# Notebook: Redesigning a Minibinder Against Dephospho-CoA Kinase

The most distinctive residue of this site was an exposed tryptophan, set in a loop between a lysine and a glutamate. It offered a binder a broad aromatic surface with a charge of each sign beside it. The target was a bacterial dephospho-CoA kinase, the enzyme that carries out the last step of coenzyme A synthesis, and the binder was an 80-residue minibinder. All structures and outcomes here were computed by a prediction model; no assay was run, and whether any design really binds is unknown.

Target sequence: MNKKATIIAAFAGSGKSYLAEKYHGVLDLESSYFKWENKGLEHLSVEERKGITTRVLNREWPNNYIKEIVAQQDSYDIIFIILPHALLKTEKIADYFFENNIDFYIARPKITALETIVKRLKARGNNEDFINQVKNNFPVFIEEFSKPKYKSIVINNDEYLEDALLRLGFLKPKIK

Starting binder sequence: EEYVNARAVLVYAYRRRDGELNVAVKTFDSMEDAERYVDFLDEFGLDVVEDAFIRELKGPAPVSEVLRVVEEGLEVFRRR

A model of the two together, with the target as the first chain:
């Protein structure tokens, strides 16, 4: 196939799932299914497991995620992914894309969006510890993804992800 | 006995960039909030979360129960 999906890394809560439902040819490839195994409870009965959730790091991660991203490129126009910050520091996913000439974009807000993001998180009921970690980590996240080696889709402060993608021509207007 | 007014306990193991393994314990108002916290750490954290164990609590729970949840989570991590 001559056309490969455009890979767009975007953060959780940016509207990826909404866009995947709204637009044809858009896949939101959630990382959690690839990263985590719900295991370690095999010694417990079904009743004893009630009210418990585990997440054990999958030993195939992130290779299993990378493999699926590549496999789906022939089937979609846009694939939304997650690039966890810790993995970007190890650069396994991004390194694979660079080494194999696979284009990808980082969809990110501006550094000046922090106050608005904090307001949204508070409105959703997130606790103070969570909010403080966002405040501390957001500048680090933006600084990393602003580096010249990444191609950016910058979301303006008055925009949602959809707005930025329409403005830049990654999405075409549609009738709902 | 002291009581914790929380509906979920999260026990998680994480690794700093220098390779040091650490464990943290946090309480939340719901299982959903605990799960969102782990998701956030995974996406925006500076450390790598390797394991998480979340147990729902039925109303206010004594601190001794929270400590038992911590041991339960650590045992799950050892079995991986």
């Amino acid at each position: 196939m001559n056309k490969k999906a455009t890979i767009i890394a975007a953060f959780a809560g940016s509207g990826k799932s909404y866009l995947a439902e709204k637009y044809h040819g858009v896949l939101d490839l959630e990382s959690s299914y690839f990263k985590w195994e719900n295991k370690g409870l095999e010694h417990l009965s079904v009743e004893e497991r009630k009210g418990i959730t585990t997440r054990v790091l999958n030993r195939e991660w992130p290779n299993n995620y990378i493999k699926e991203i590549v496999a789906q490129q022939d089937s979609y126009d846009i694939i939304f992914i997650i690039l966890p910050h810790a993995l970007l520091k190890t650069e396994k996913i991004a390194d694979y894309f660079f080494e194999n000439n696979i284009d990808f974009y980082i969809a990110r807000p501006k550094i000046t969006a922090l106050e608005t993001i904090v307001k949204r998180l508070k409105a959703r009921g997130n606790n103070e510890d969570f909010i403080n970690q966002v405040k501390n980590n957001f500048p680090v996240f933006i600084e990393e993804f602003s580096k010249p080696k990444y191609k950016s889709i910058v979301i303006n402060n008055d925009e949602y992800l959809e707005d930025a993608l329409l403005r830049l021509g990654f999405l075409k207007p549609k009738i709902k | 006995e002291e009581y914790v007014n929380a509906r979920a306990v999260l026990v998680y193991a994480y690794r700093r960039r220098d390779g040091e393994l650490n464990v943290a314990v946090k309480t939340f108002d719901s299982m959903e909030d605990a799960e969102r916290y782990v998701d956030f750490l995974d996406e925006f954290g500076l450390d790598v979360v390797e394991d998480a164990f979340i147990r729902e609590l039925k109303g206010p729970a004594p601190v001794s129960e929270v400590l038992r949840v911590v041991e339960e989570g650590l045992e799950v991590f050892r079995r991986r």

The tryptophan was the target's Trp36, flanked by Lys35 and Glu37. Around it lay a greasy patch (Phe11, Ile82, Leu83, Phe141), a helix with Asp129, Phe130, Gln133 and Asn137, and an exposed strand edge, Thr54 to Val56. The starting binder met this surface mainly with its first helix and third strand. Helix residues Tyr37 and Phe40 lay against Phe130 and Gln133, Asp42 paired with Lys35, and Glu43 hydrogen-bonded to the backbone of Ala12. The third strand paired backbone to backbone with the target's edge.

Each candidate below was compared with the parent sequence, meaning the best design at that point.

## Asp33Ser/Val76Leu/Arg79Asn

The first candidate changed helix 1 at Asp33 and helix 2 at Val76 and Arg79. The predicted effect was neutral, and the parent sequence stayed as it was. Position 33 had no steady target contact before or after. Leu76 kept Val76's contact with the target's Gly40 and added Thr54, while Asn79 lost the contact Arg79 had made with His43. The small gain and small loss may have offset each other, since both lay at the rim of the interface.

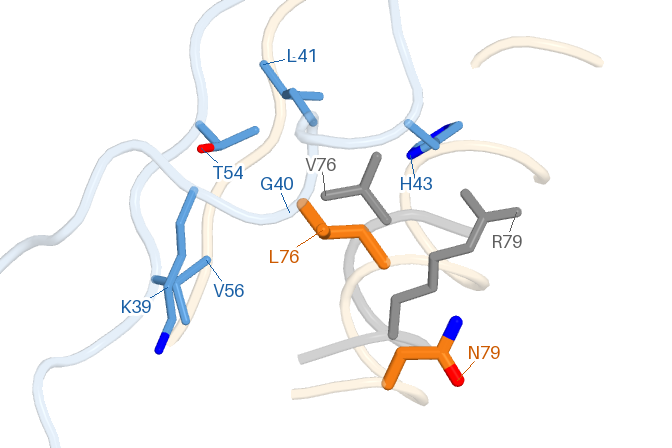
Val76Leu and Arg79Asn in close-up, with the old side chains gray, the new ones orange and target residues including Gly40, His43 and Thr54 blue. In every panel, a dashed line is a polar contact in that particular model; some don't hold up in repeat predictions, and the text doesn't count them.

## Phe44Leu/Phe53Asn

This candidate replaced two phenylalanines, one on helix 1 and one on strand 3. The predicted effect was strongly negative, so neither mutation was kept. In the parent sequence, Phe44 sat against the target's Phe11 and Phe141, and its backbone hydrogen-bonded to Asn137; Phe53 covered Ile52 and Thr54. The model could not place the new binder with confidence, so its contacts could not be read. Losing two aromatic rings from greasy contacts is a plausible cause, but the pair does not show which loss mattered more.

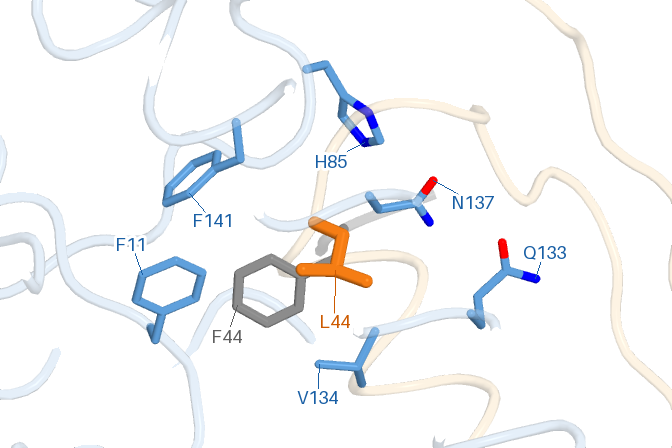
Phe44Leu in close-up, with target residues Phe11, Asn137 and Phe141 among those drawn.

## Lys26Glu/Glu35Trp

Here a strand 2 lysine became glutamate and a helix 1 glutamate became tryptophan. The predicted effect was positive, and both mutations entered the parent sequence. Lys26 had formed a salt bridge with the target's Asp129, and Glu26 made no steady contact. Trp35 lay against Lys50 and Arg55, where Glu35 had made only marginal contact. The whole binder also shifted: Val38 moved from Arg55 to Trp36, and Asp39 exchanged a salt bridge with Arg55 for one with Lys35. That new arrangement may have outweighed the lost salt bridge, though the pair cannot divide the credit.

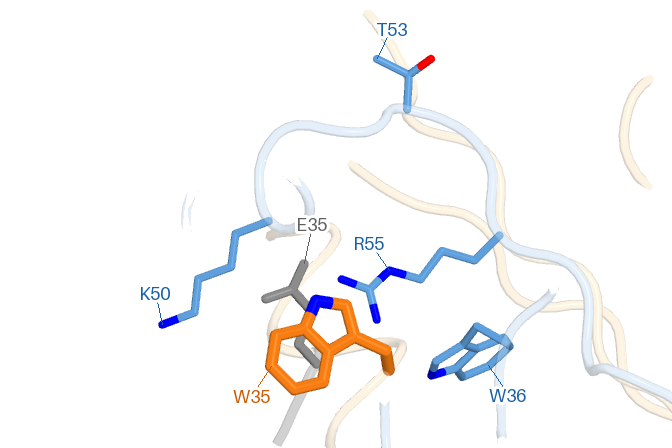
Glu35Trp in close-up, with target residues Trp36, Lys50, Thr53 and Arg55 drawn.

## Trp35Glu

A single mutation put glutamate back at position 35, leaving Glu26 in place. The predicted effect was again positive, and the change was carried forward. Trp35 had rested on Lys50 and Arg55; Glu35 now lay against Trp36 and Arg55 and formed a salt bridge with Arg55. A negative side chain beside a positive arginine is the likely reason. The parent sequence now differed from the starting design only by Lys26Glu, so that change on its own was predicted to help, although its direct contacts do not explain why.

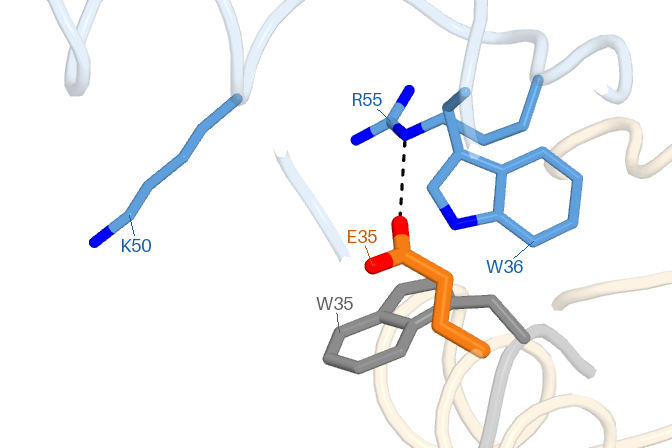
Trp35Glu in close-up, with target residues Trp36, Lys50 and Arg55 drawn.

## Tyr37Ser

The next candidate shortened one helix 1 side chain from tyrosine to serine. For this change the predicted effect was negative, by a plain margin, and Tyr37 was retained. Tyr37 had covered the target's Phe130 and hydrogen-bonded to Gln133. Ser37 still touched Phe130 but lost the hydrogen bond, and the binder's Arg36 came near the target's Arg124, a pairing of like charges. Serine was probably too small to do both of tyrosine's jobs.

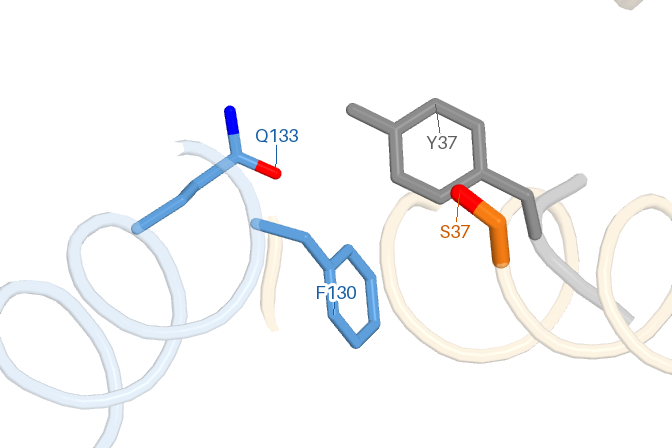
Tyr37Ser in close-up, with target residues Phe130 and Gln133 drawn.

## Glu56Pro

This mutation placed a proline in strand 3. The predicted effect was strongly negative, and the parent sequence was unchanged. Glu56 had paired backbone to backbone with the target's Thr53; Pro56 lost that pairing and rested against Gly51 instead. The binder shifted as well, with Asp39 returning to a salt bridge with Arg55 and Glu35 losing Trp36. Proline lacks the backbone N–H that strands commonly use to pair, which probably made it a poor fit here.

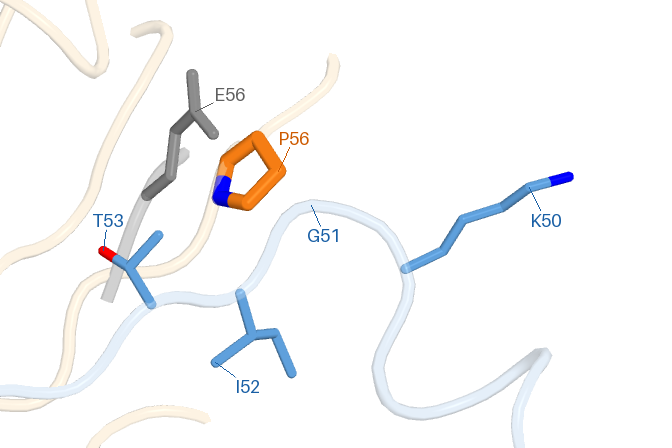
Glu56Pro in close-up, with target residues Lys50, Gly51, Ile52 and Thr53 drawn.

## Asp42Glu/Glu43Tyr

Two neighboring acids on helix 1 were changed together, one to a longer acid and one to an aromatic. The predicted effect was strongly negative, and both were dropped. Glu42 kept the salt bridge with the target's Lys35 and gained contacts with Trp61 and Pro84. Glu43 had hydrogen-bonded to the backbone of Ala12 and Leu83; Tyr43 gave that up and lay against Ala10, Phe11 and Phe141, while Phe44 lost its own contact with Phe11. The likelier weakness was at position 43, where a bulky ring replaced a hydrogen-bonding acid, but the two changes were not separated.

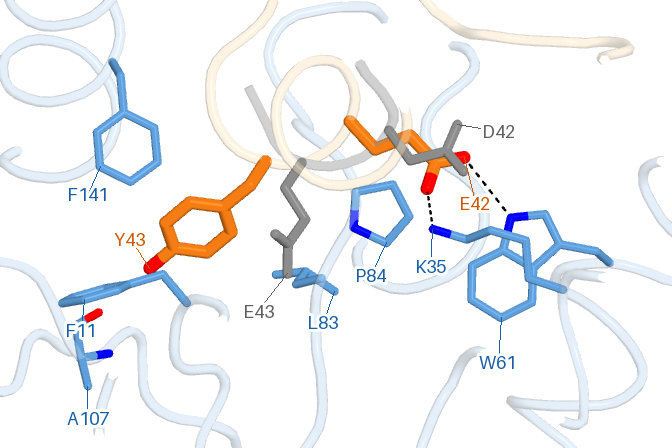
Glu43Tyr and Asp42Glu in close-up, with target residues including Phe11, Lys35, Trp61 and Phe141 drawn.

## Phe53Gln

A lone mutation exchanged the strand 3 phenylalanine for glutamine. It was rejected: the predicted effect was plainly negative. Phe53 had covered the target's Thr54 and Val56, whereas Gln53 reached only Val56, and the binder's Met31 lost its contact with Arg55. A polar side chain probably repaid less than an aromatic one for being buried against valine.

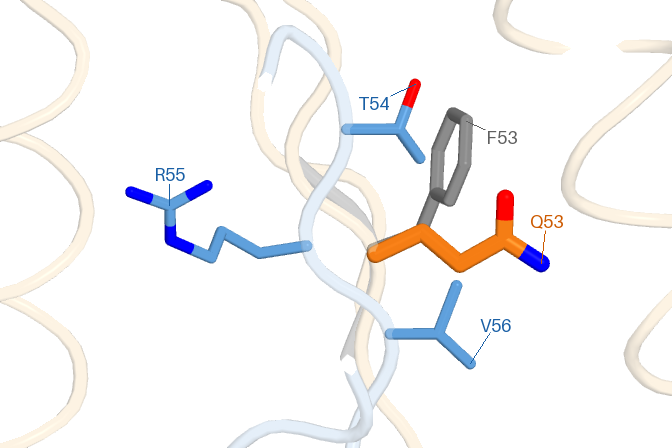
Phe53Gln in close-up, with target residues Thr54, Arg55 and Val56 drawn.

## Ala52Gln/Glu56Lys

Two strand 3 residues changed here, one becoming larger and the other reversing its charge. The predicted effect was strongly negative, and the parent sequence stood. Ala52 had sat against the target's Trp36 while its backbone paired with Leu57, and Glu56 had paired with Thr53. The model gave no trustworthy placement for the mutant, so no new contacts can be described. Glutamine's extra bulk beside Trp36 may have been hard to fit, but the lysine could equally have contributed.

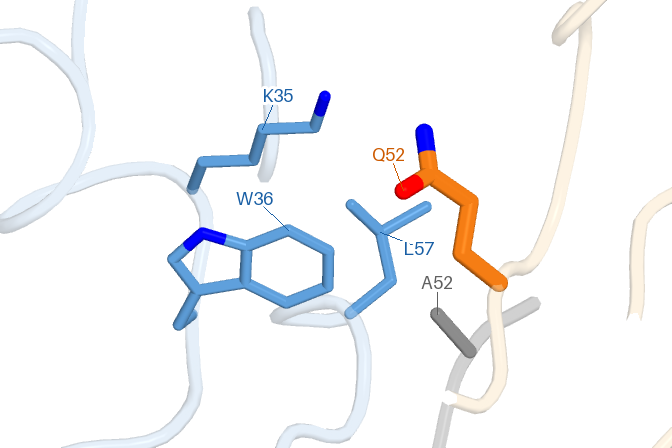
Ala52Gln in close-up, with target residues Lys35, Trp36 and Leu57 drawn.

## Leu46Glu

This candidate put an acid in place of a leucine in the loop after helix 1. The predicted effect was strongly negative, and Leu46 remained. Leu46 had lain against the target's Asn137; Glu46 made only glancing contact there. Swapping a greasy side chain for a charged one probably made burial costly, yet the loss of one contact does not account for so large a drop.

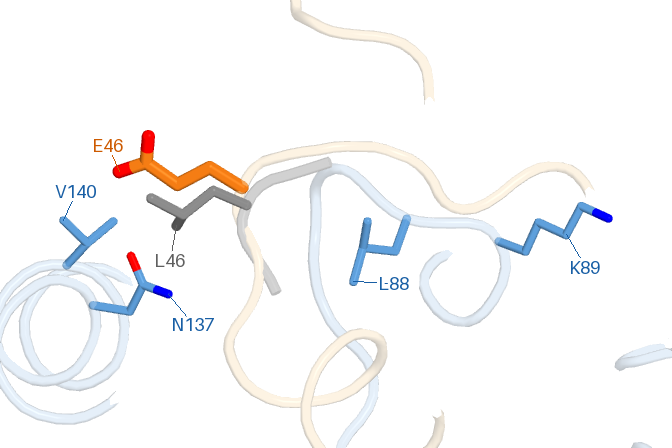
Leu46Glu in close-up, with target residues Leu88, Lys89, Asn137 and Val140 drawn.

## Glu35Phe/Tyr37Ser/Asp42Met

Three helix 1 residues changed at once, two of them acids. The predicted effect was strongly negative, and none was kept. Phe35 still lay against the target's Trp36 and Arg55 but lost the salt bridge with Arg55. Ser37 lost steady contact altogether, and Met42 touched Lys35, Leu57 and Trp61 without Asp42's salt bridge to Lys35. Losing two charge pairs along with tyrosine's contacts plausibly explains the fall, with no way to rank the three.

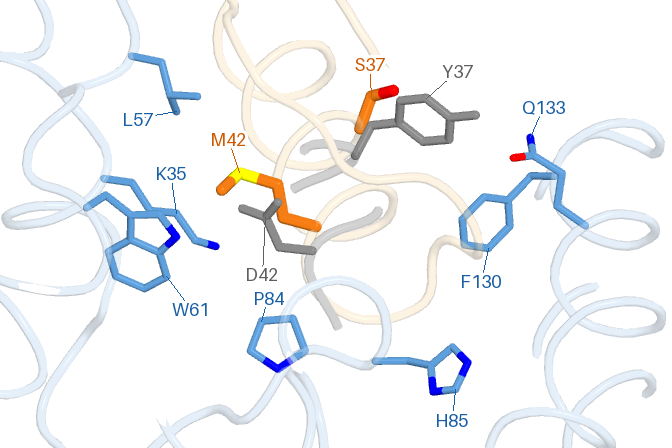
Asp42Met and Tyr37Ser in close-up, with target residues including Lys35, Trp61, Phe130 and Gln133 drawn.

## Glu43Leu/Leu46Lys

In this pair, helix 1 lost an acid to leucine and the following loop lost a leucine to lysine. The predicted effect was strongly negative, and both were discarded. Before the change, Glu43 hydrogen-bonded to the backbone of the target's Ala12 and Leu83, and Leu46 lay against Asn137. The mutant's placement was too uncertain to read. Leucine cannot make Glu43's side-chain hydrogen bonds, which may be part of the cause, but the pair leaves the blame shared.

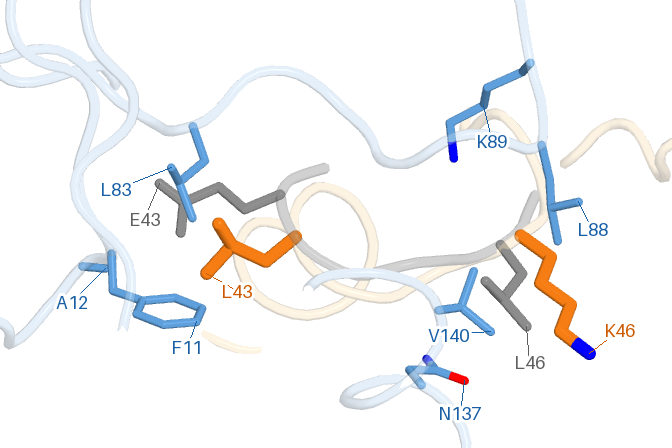
Glu43Leu and Leu46Lys laid onto the earlier design's pose, with target residues including Phe11, Ala12, Leu83 and Asn137 drawn.

## Leu41Ile/Phe53Trp

One helix 1 leucine became isoleucine, and the strand 3 phenylalanine became tryptophan. The predicted effect was strongly negative, and the parent sequence did not change. Leu41 had made only marginal contact with the target, and Ile41 made none that was steady. Phe53 had lain firmly against Thr54 and Val56, whereas Trp53 only grazed that strand. Tryptophan may simply have been too large for the space, though the isoleucine's share is unknown.

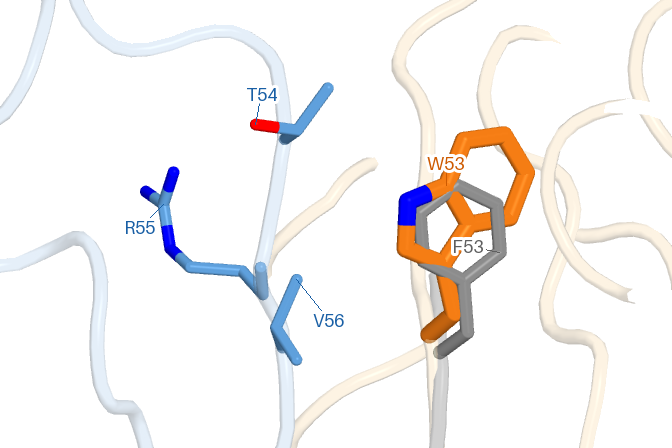
Phe53Trp in close-up, with target residues Thr54, Arg55 and Val56 drawn.

## Glu26Lys/Asp33Glu/Val48Lys

This candidate restored lysine on strand 2, lengthened an acid on helix 1 and placed a new lysine on strand 3. The predicted effect was positive, and all three mutations were carried forward. Lys26 regained its salt bridge with the target's Asp129. Position 33 again had no steady contact. Val48 had touched nothing steadily, but Lys48 lay against Leu88 and Glu91 and formed a salt bridge with Glu91. The two new pairs of opposite charge are the likeliest source of the gain, although the three changes were not tested apart.

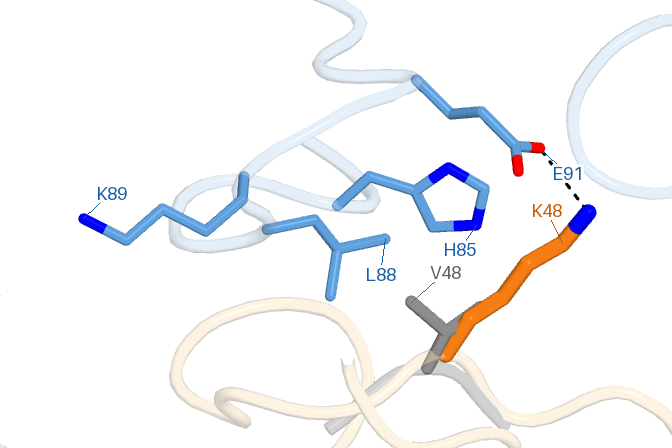
Val48Lys in close-up, with target residues His85, Leu88, Lys89 and Glu91 drawn.

## Phe44Met/Glu50Pro

Here a helix 1 phenylalanine became methionine and a strand 3 glutamate became proline. The predicted effect was neutral, so the parent sequence was kept. Met44 held on to the target's Phe11 and Phe141, added Asn137 and Phe138, and preserved the backbone hydrogen bond to Asn137. Position 50 made only a marginal contact with Leu57 either way. Methionine is long and greasy enough to stand in for phenylalanine, which probably explains the level result.

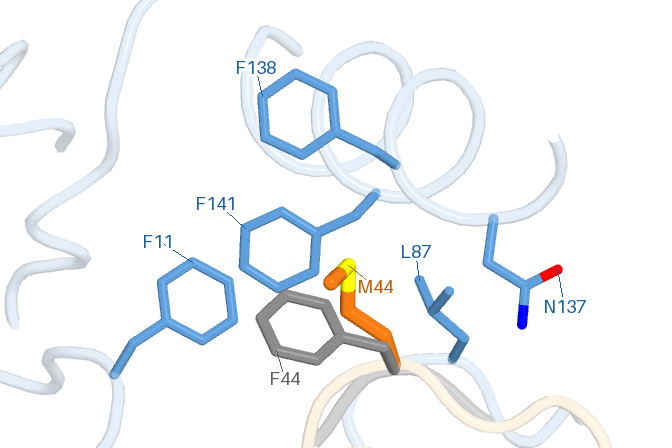
Phe44Met in close-up, with target residues Phe11, Leu87, Asn137, Phe138 and Phe141 drawn.

## Lys26His/Ala52Ser

A strand 2 lysine became histidine, and a strand 3 alanine became serine. Neither was adopted, as the predicted effect was neutral. His26 lost the salt bridge with the target's Asp129. Ser52 kept both the contact with Trp36 and the backbone pairing with Leu57, as might be expected of so small a change. Asp42 also lost a hydrogen bond to Trp61, so the contacts alone would have suggested a slightly worse result.

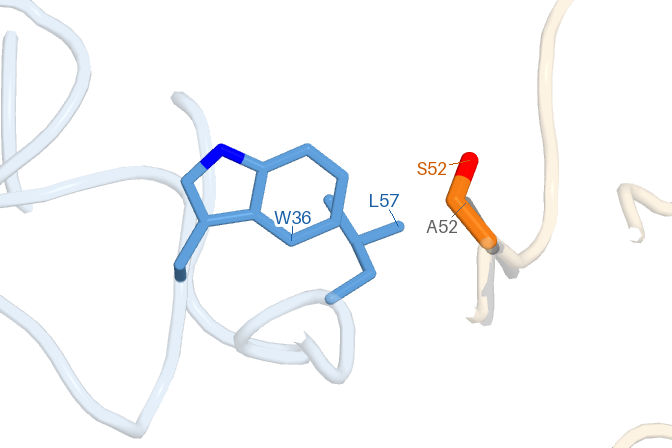
Ala52Ser in close-up, with target residues Trp36 and Leu57 drawn.

## Tyr37Asn/Phe40Thr/Glu43Val

Three helix 1 contact residues were replaced by smaller ones. The predicted effect was strongly negative, and the parent sequence was retained. Asn37 only brushed Gln133, losing Tyr37's hold on Phe130. Thr40 kept Phe130 but lost Gln133 and Val134, and Val43 lost Glu43's hydrogen bond to the backbone of Ala12. Less aromatic surface and one fewer hydrogen bond probably combined to weaken the predicted interface.

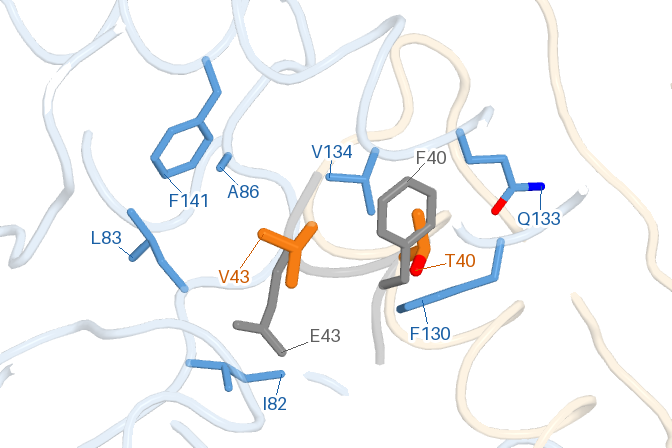
Glu43Val and Phe40Thr in close-up, with target residues including Ile82, Phe130, Gln133 and Phe141 drawn.

## The best design overall

The best design was the one that had gained Lys26, Glu33 and Lys48. Because Lys26 and Glu35 had both returned to their original identities, it differed from the starting binder only by Asp33Glu and Val48Lys. Its predicted improvement over the start was large, and its interface was modelled with confidence.

Best binder sequence: EEYVNARAVLVYAYRRRDGELNVAVKTFDSMEEAERYVDFLDEFGLDKVEDAFIRELKGPAPVSEVLRVVEEGLEVFRRR

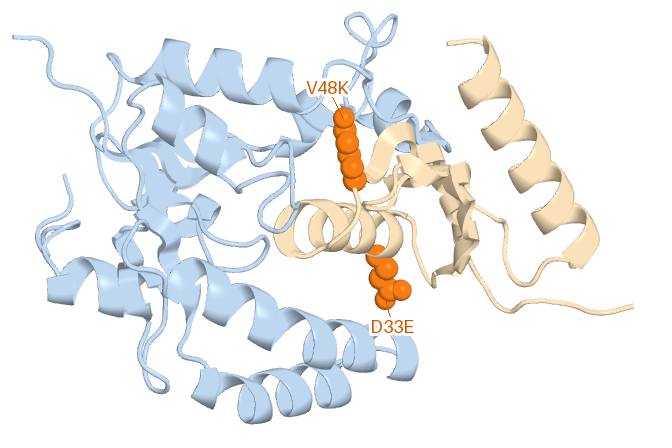
The whole final complex, with the target pale blue, the binder pale orange and the side chains that differ from the start shown as orange spheres.

## What this target wants from a binder

The predictions favor a binder whose first helix is aromatic on one part and acidic on another. Position 37 wants tyrosine, which covers Phe130 and hydrogen-bonds to Gln133; serine alone was worse. Phe40 extends that aromatic contact, though its replacement was tried only in company. Position 35 favors glutamate, which pairs with Arg55 and did better than tryptophan in a direct comparison. Asp42 pairs with Lys35, and Glu43 reaches the backbone of Ala12. Every candidate that changed Glu43 fell sharply, but always alongside other mutations.

Position 44 wants a large greasy side chain near Phe11 and Phe141: methionine appeared in a neutral pair, leucine in a poor one. Leu46 should stay greasy, since glutamate alone was strongly unfavorable.

On the third strand, position 53 favors phenylalanine over glutamine, and tryptophan gave no sign of being better. Position 52 should stay small beside Trp36; serine was tolerated in its pair. Proline is best avoided at position 56, where the backbone pairs with Thr53, yet it was tolerated in a pair at position 50, where contact was marginal.

At the edge, a lysine at position 48 is a promising partner for Glu91. The evidence at position 26 is mixed: lysine pairs with Asp129, but designs without that salt bridge did not always suffer. Position 33 made no steady contact in any version, so its role remains open.